# Side-chain substitutions in a minibinder against a SUI1 domain-containing protein

A surface rich in lysine poses a double chemical problem: each side chain ends in a positive charge that needs water or a polar partner, yet its stem is hydrocarbon. The site examined here, on a SUI1 domain-containing protein from unclassified Candidatus Omnitrophota, combined a lysine-rich helix and an adjacent strand with loops bearing aromatic residues and cysteines. All structures and binding effects described below were computed, and none was measured.

Target sequence: MIDIPDTIFSKNEKGECLCFKCRQPVDICVCPSFDPNKPKVDLYRPVLKVDKECRKGKVVVLIEGLPDDKVYLKELAKKLKIKTGSGGTYFIIDNQGVIEIQGEKKEIIKEVLRSEGLTIN

Starting binder sequence: QSLEDMSIDELKELYEIIEEIEDMWFMLMMNTSLNDPEFKRISRWENFYEYKGFEILDVIKRKLQ

Predicted complex (target, then binder):
């Protein structure tokens, strides 16, 4: 069984964890989010669906047919969060990636997906 | 103990632990309003653990060559 060794984290004299890239304390770090190699997005044509379950102002947009790639989905979900201002999540079903975004944000979502190279109608 | 001194099995176990921590920060970030003063701090910690995870994977890849 392994404990997390302290030596895998760089720390300053105050014991604050330092960012791997810029060497500043994490609390003041301004490094950008990870930008991974993208899957071959030209193989994917995601579909947007609006789900109005409950009719109590709970509207979500489902983005189906995304790559089955956990890292890609997390990074896309983070970009969508920033651009829409809405909460959301991702999941993988039947070898397909899905992102859920709260609110009626279909047009903003389409703009983000197109900027990521995905084909959206 | 540096990452280079760890066995591949130890590195895999460490990777799982780091990814669990990163998942916690990711979910917290996705459930935190952009207007919350803590949002940027949460995002920076999520990013920190994400990069640590990739560093561990890079070490594993080098040991498998």
């Amino acid at each position: 069984m392994i404990d997390i060794p302290d030596t895998i984290f760089s720390k300053n004299e105050k014991g604050e964890c330092l960012c791997f890239k810029c060497r500043q304390p994490v609390d003041i770090c301004v490094c950008p989010s990870f930008d991974p190699n993208k899957p071959k997005v030209d193989l994917y044509r995601p579909v947007l669906k609006v789900d109005k379950e409950c009719r109590k102002g709970k509207v979500v947009v489902l983005i189906e047919g995304l790559p089955d790639d956990k890292v890609y989905l997390k990074e896309l979900a983070k970009k969508l969060k920033i651009k829409t201002g809405s909460g959301g999540t991702y999941f993988i079903i039947d070898n397909q990636g899905v992102i859920e975004i709260q609110g009626e944000k279909k047009e903003i979502i389409k703009e983000v997906l197109r900027s990521e190279g995905l084909t959206i109608n | 103990q540096s990452l280079e001194d760890m066995s591949i099995d130890e590195l895999k176990e460490l990777y799982e632990i780091i990814e669990e921590i990163e998942d916690m920060w990711f979910m917290l970030m996705m459930n935190t309003s952009l207007n919350d003063p803590e949002f940027k701090r949460i995002s920076r910690w999520e990013n920190f653990y994400e990069y640590k995870g990739f560093e561990i994977l890079d070490v594993i890849k080098r040991k498998l060559q």

The 65-residue binder met the target through two helices, their connecting loop and its N-terminal segment. Each mutant was compared with the template, meaning the best design at that point, which was initially the starting sequence.

## The target's loops and lysine-rich helix

Trp45→Val replaced a residue in binder helix 2 that lay against target Cys17 and Val26 and hydrogen-bonded to target Asp27. The mutant was predicted to bind more weakly. Valine made no persistent contact, the binder shifted, and contacts with target Ile8 and a salt bridge to target Asp27 were also lost. The short side chain probably could not reach the surface that the indole had covered.

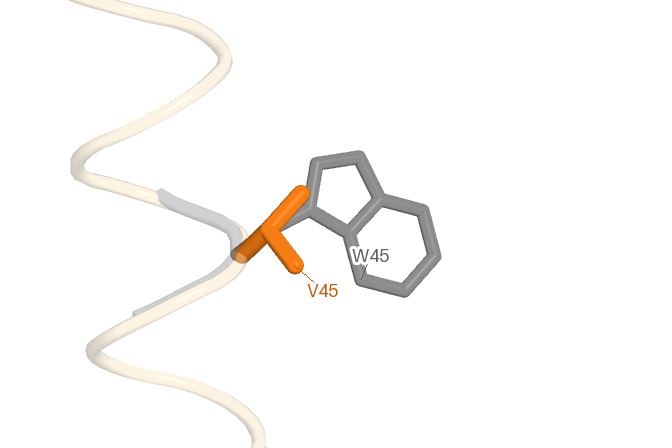
Trp45→Val, with the old binder laid onto the new pose, the old side chain gray and the new one orange; target residues, blue in close-ups, were too distant to be drawn here. Each close-up shows one of several predicted models, with close polar atoms joined by dashes; some don't hold up in repeat predictions, and the text doesn't count them.

Phe26, in binder helix 1, rested among target Lys74, Ala77, Lys78 and Tyr90. Phe26→Glu was predicted to be severely damaging, and no reliable bound arrangement emerged. Although nearby lysines might seem to invite an acid, the ring had probably used their hydrocarbon stems as part of a nonpolar seat, where shedding water from a carboxylate would be costly.

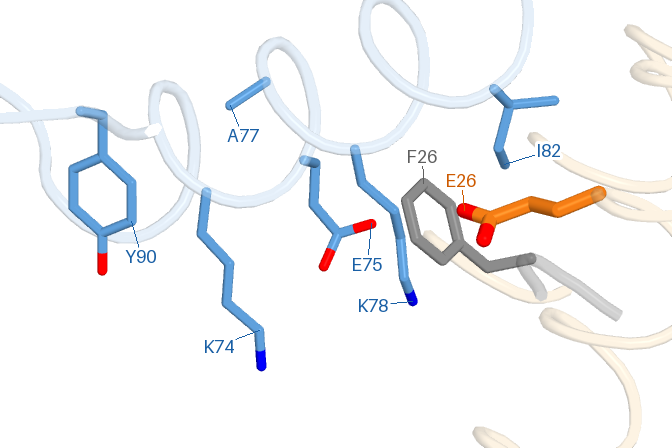
Phe26→Glu, with target Lys74, Glu75, Ala77, Lys78, Ile82 and Tyr90.

Glu13→Lys reversed a charge early in helix 1, where the glutamate touched target Ile2. Predicted binding was essentially unchanged, and the template was retained. Lysine found no lasting partner, while binder Ile17 gained contact with target Ile2, which may have offset the loss.

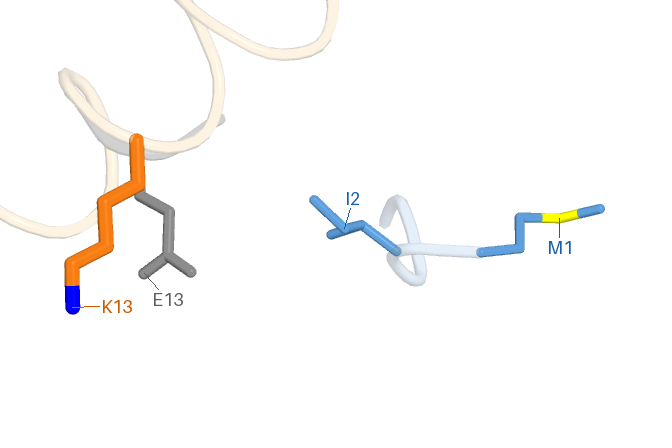
Glu13→Lys beside target Met1 and Ile2.

In helix 2, Glu50→Arg replaced an acid that touched target Phe34 and formed a salt bridge with target Lys78, but also lay near the like charge of target Glu75. Weaker binding was predicted. Arginine paired with Glu75 and new hydrogen bonds appeared elsewhere, but this position's bridge to Lys78 was gone, as was the packing of binder Phe26 against that lysine. Engaging Lys78 apparently mattered more than relieving the repulsion.

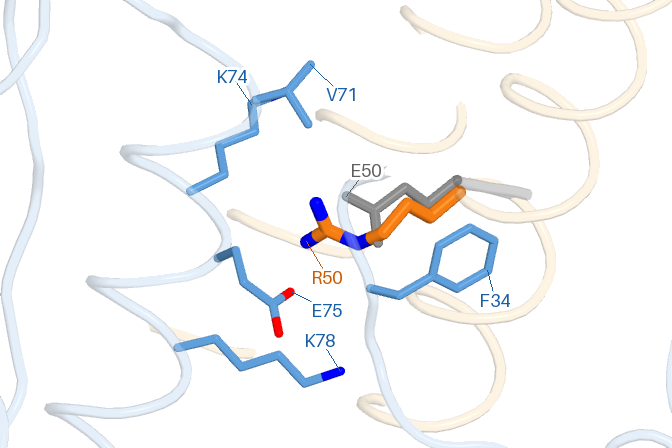
Glu50→Arg among target Phe34, Val71, Lys74, Glu75 and Lys78.

One turn away, binder Glu46 also sat near target Glu75, and it both leaned on target Lys78 and paired with its charge. The Glu46→Trp mutant was predicted to bind far more weakly. In a shifted complex, tryptophan contacted target Phe34, Lys70, Val71 and Lys74, while binder Phe26 moved off target Lys78 and Tyr90. The new packing seemed a poor exchange for the salt bridge and the original seating of helix 1.

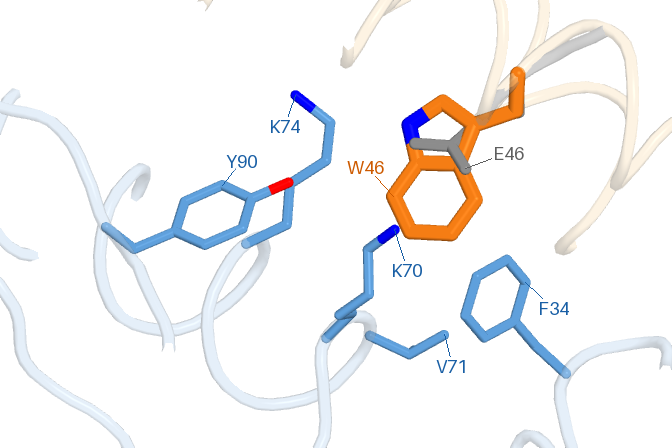
Glu46→Trp, with the old binder laid onto the new pose, near target Phe34, Lys70, Val71, Lys74 and Tyr90.

## The binder's N-terminal segment and helical faces

Leu3→Arg altered the binder's N-terminal loop, where leucine lay against target Ile8. The mutation was predicted to be damaging. Arginine held no stable contact, and the binder moved, loosening the hold of its Arg41 and Arg44 on target Val26 and Asp27. The small hydrophobic contact may have helped to orient the binder.

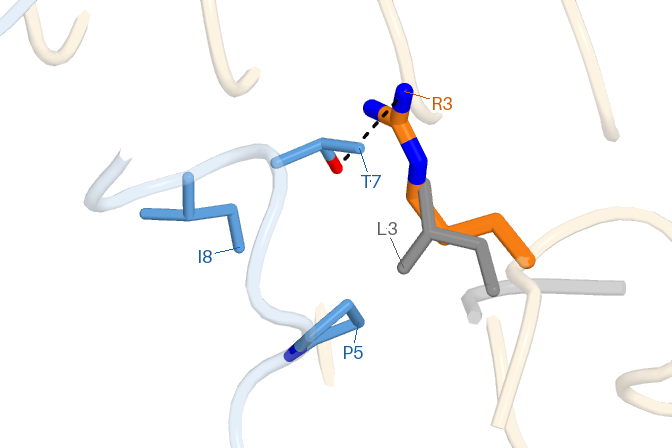
Leu3→Arg near target Pro5, Thr7 and Ile8.

Glu46→Gln exchanged the acid paired with target Lys78 for an amide of similar size. A large loss of affinity was predicted, and the binder could not be placed with confidence. Because glutamine kept nearly the same shape, this result and the tryptophan mutant together pointed to the negative charge as the important feature.

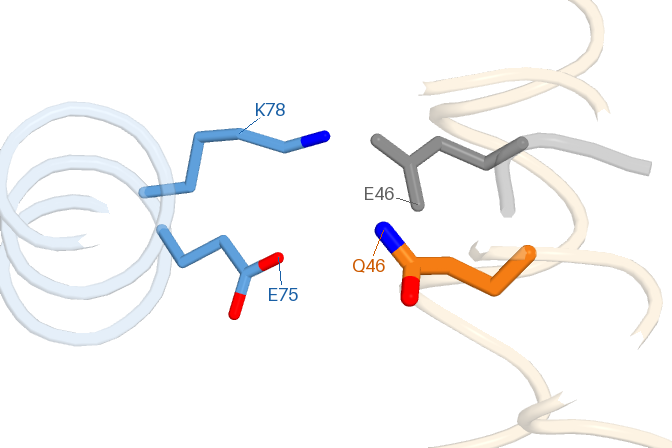
Glu46→Gln, with target Glu75 and Lys78.

At the end of helix 1, Met30 fitted against target Ala77, Lys81 and Gly88, and its backbone hydrogen-bonded to Lys81. Met30→Ile was predicted to be highly damaging and yielded no trustworthy complex. Both residues are hydrophobic, so shape was the likelier cause: isoleucine branches beside the backbone and lacks methionine's flexible reach.

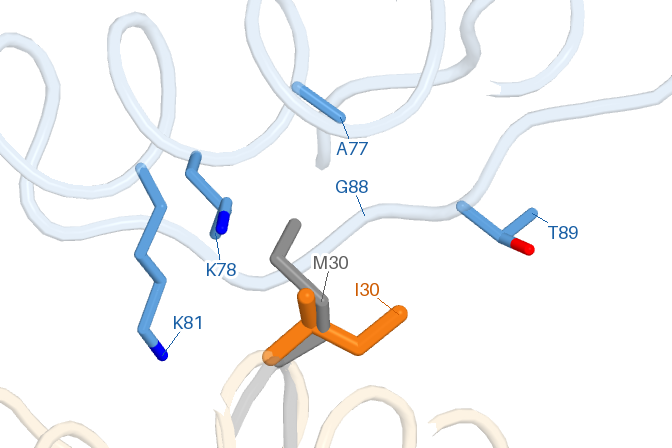
Met30→Ile, laid onto the template's pose, with target Ala77, Lys78, Lys81, Gly88 and Thr89.

Phe48→Val shortened a helix 2 side chain that contacted target Phe9, Cys17 and Val26. It was predicted to be tolerated, but was not carried forward. Valine touched target Phe9, Phe20 and Val26, suggesting that this nonpolar patch could accommodate hydrophobic residues of different sizes.

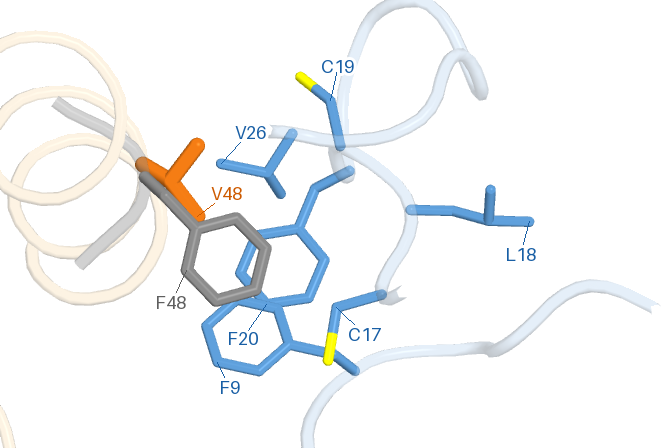
Phe48→Val among target Phe9, Cys17, Leu18, Cys19, Phe20 and Val26.

In helix 1, Glu10→Lys changed a residue that only grazed target Ile2. The mutant was predicted to bind about as well as the template, which was kept. Lysine had no regular partner, consistent with an exposed position, and new contacts from binder Met6 and Ile17 brought no evident benefit.

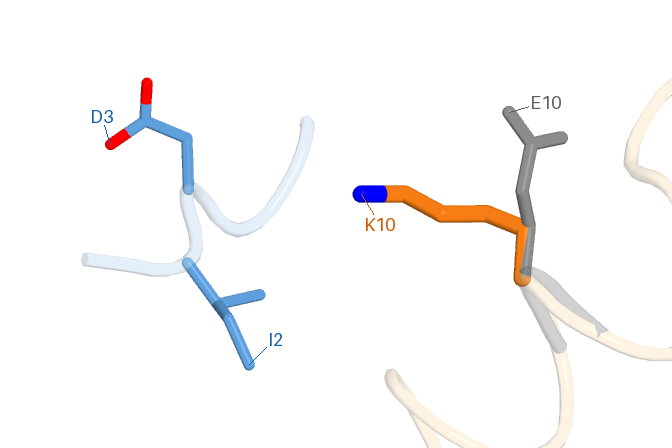
Glu10→Lys beside target Ile2 and Asp3.

Binder Arg41, in helix 2, formed a salt bridge with target Asp27. Arg41→Lys made no appreciable difference to predicted binding and was not adopted. Lysine scarcely reached Asp27, which suggested that the bridge contributed little.

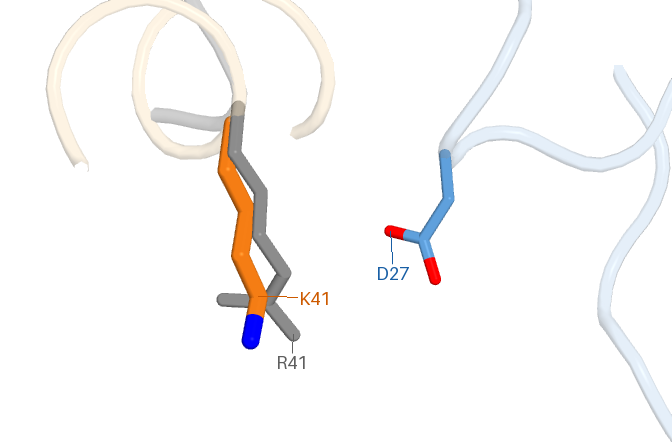
Arg41→Lys, with target Asp27.

Gln1→Thr changed the binder's first residue, which brushed target Thr7 and Ile8. The predicted effect was neutral, and the template stood. Threonine retained only a glancing contact with Thr7, as might be expected of a loosely held chain end.

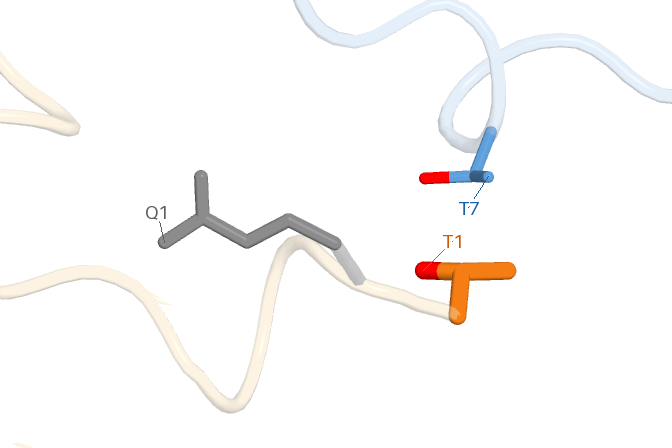
Gln1→Thr near target Thr7, with the old binder laid onto the new pose.

## The end of helix 1 and the connecting loop

Met29→Asp replaced a helix 1 side chain that lay along target Lys78. This mutant was predicted to bind more weakly. Aspartate formed a salt bridge and a backbone hydrogen bond with target Lys81, but that lysine lost its hydrogen bond to binder Met30 and its packing with binder Phe39. The new pair probably displaced more useful interactions, and aspartate's low helix propensity may have added to the cost.

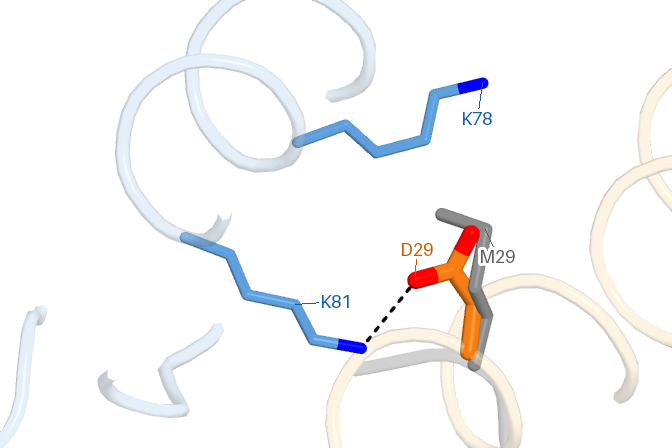
Met29→Asp, with target Lys78 and Lys81.

Nearby in the same helix, Met27 made marginal contact with target Thr89. Met27→Leu was predicted to be tolerated, without displacing the template. Leucine approached Thr89 just as lightly, so side-chain shape probably mattered little here.

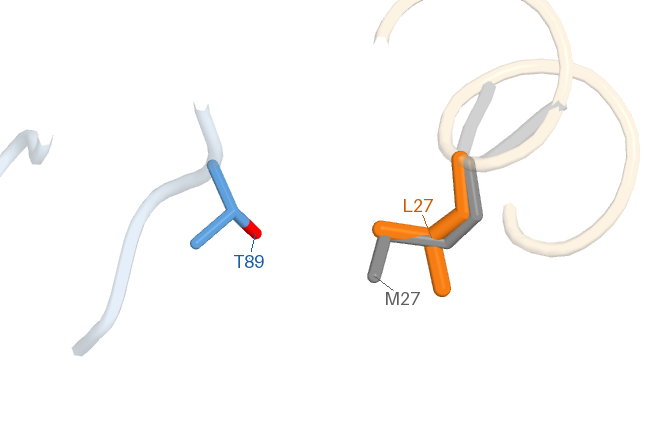
Met27→Leu beside target Thr89.

In the connecting loop, Leu34→Trp enlarged a residue nestled against target Lys81, Ile82 and Gly85. Much weaker binding was predicted. Tryptophan kept only the contact with Ile82, which binder Phe39 no longer touched. The indole was probably too bulky for the space that leucine had filled.

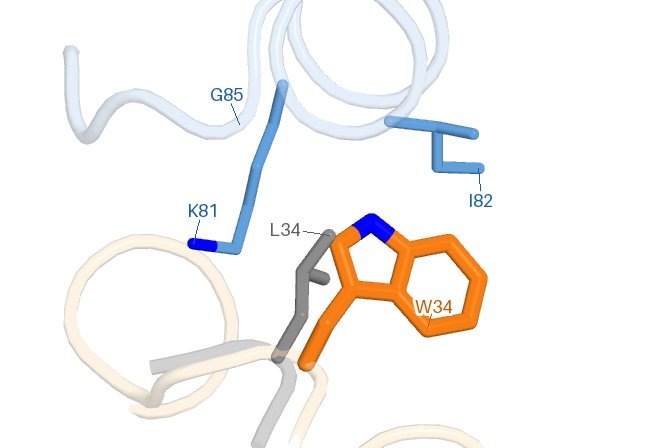
Leu34→Trp, with target Lys81, Ile82 and Gly85.

## The surfaces around target Asp27 and Lys74

Arg44→Ser shortened a helix 2 residue that lay across target Val26 and Asp27 and hydrogen-bonded to the Asp27 backbone. The mutant was predicted to bind more tightly and became the template. Serine preserved the Val26 contact and bonded to the backbone of target Cys29. A small hydroxyl side chain may have let the helix settle more comfortably against this loop, with no long arginine to immobilize.

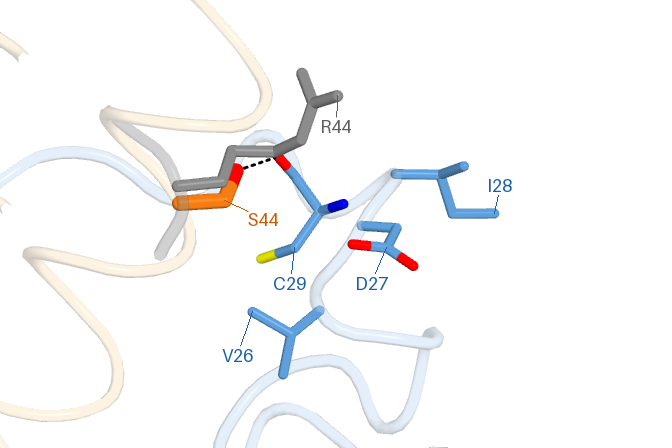
Arg44→Ser, with target Val26, Asp27, Ile28 and Cys29.

On the Ser44 template, Phe26→Leu replaced the helix 1 ring seated among target Lys74, Ala77, Lys78 and Tyr90. The mutation was predicted to be very damaging, leaving no dependable model of the complex. Taken with the glutamate mutant, this suggested that hydrophobicity alone was insufficient and that the site favored a broad, flat ring.

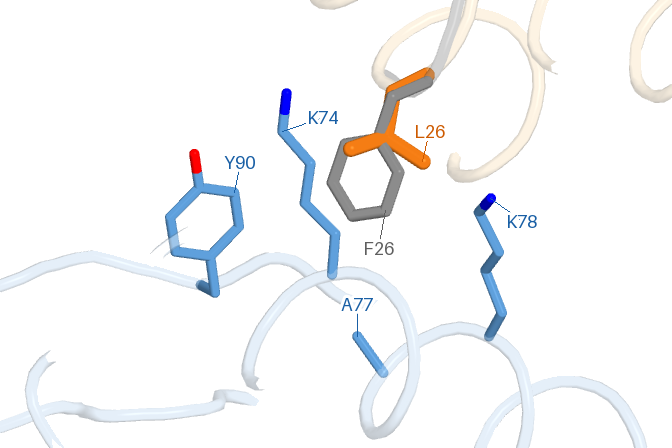
Phe26→Leu, laid onto the template's pose, with target Lys74, Ala77, Lys78 and Tyr90.

Glu22→Arg reversed the charge of a helix 1 residue that rested on target Lys74 and formed a salt bridge with it. Binding was predicted to be far weaker, and the binder's placement became uncertain. Arginine presumably turned an attraction into a repulsion beside target Lys70 and Lys74.

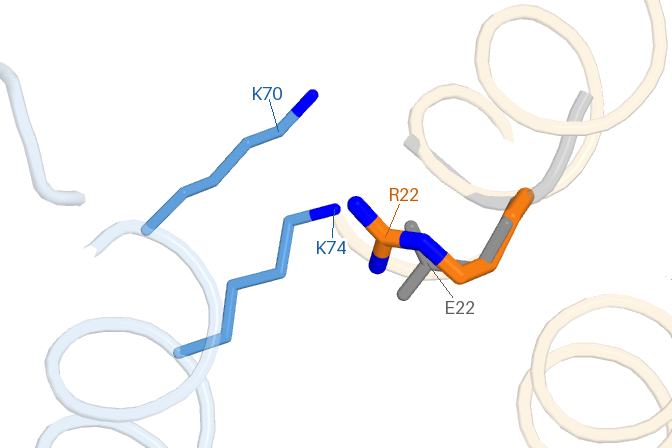
Glu22→Arg, laid onto the template's pose, with target Lys70 and Lys74.

Arg41→Val replaced the helix 2 arginine that, in this template, touched target Asp27 and paired with its charge. The mutation was predicted to be advantageous and was carried forward. Valine made no sustained contact with the target, so its contacts did not explain the gain. As with lysine at this position, the salt bridge appeared dispensable, although valine was examined only alongside Ser44.

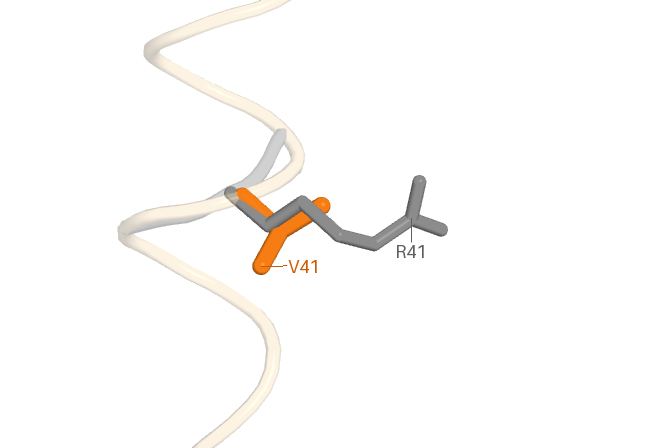
Arg41→Val, with the old binder laid onto the new pose and no target residue near enough to be drawn.

## The whole interface

The best design overall was Arg41→Val/Arg44→Ser, which was predicted to bind far more tightly than the starting binder, with a confidently modelled interface.

Final binder sequence: QSLEDMSIDELKELYEIIEEIEDMWFMLMMNTSLNDPEFKVISSWENFYEYKGFEILDVIKRKLQ

Helix 1 kept its main contacts, and binder Glu19 joined Asp23 in pairing with target Lys70 and Lys74. Helix 2 engaged the target differently. Binder Tyr51 lay against target Cys19, Val26, Cys29 and Phe34, while binder Phe54, Glu55 and Asp58 met target Phe20. Binder positions 41, 44 and 45 were no longer among the steady contacts, so the two mutations may have acted partly by allowing this helix to reseat.

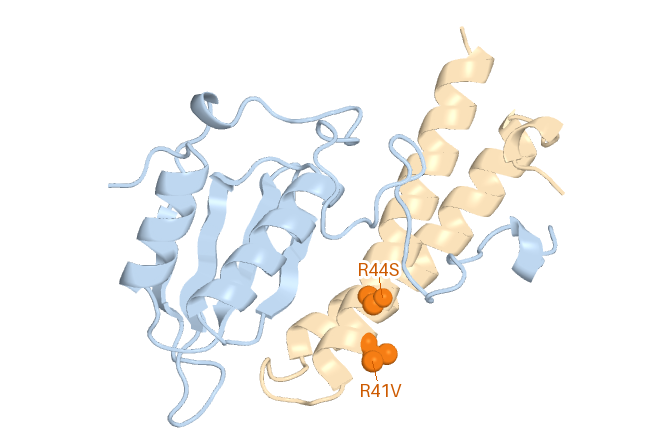
The final complex, with the target pale blue, the binder pale orange and the side chains introduced by Arg41→Val/Arg44→Ser as orange spheres.

## What the predictions favored at this site

The predictions favored a binder that satisfied both parts of the target's lysines. Acids at binder positions 22, 46 and 50 met the charges of target Lys74 and Lys78, while an aromatic ring at 26, flexible methionines at 29 and 30, and a compact leucine at 34 covered the lysine stems and neighboring surface. Leucine at 3 and tryptophan at 45 were preferred to their replacements in the starting arrangement. Near the target's cysteine-bearing loop, small uncharged residues, valine at binder position 41 and serine at 44, were favored over arginine. Binder positions 1, 10, 13, 27 and 48 tolerated the single substitution tried at each.

The predictions argued against neutralizing or reversing the lysine-facing acids, and against trading a packed hydrophobic residue for an acid simply because a lysine was near. They also disfavored changing side-chain shape at binder positions 26, 30 and 34, where even the hydrophobic replacements tried were predicted to weaken binding greatly.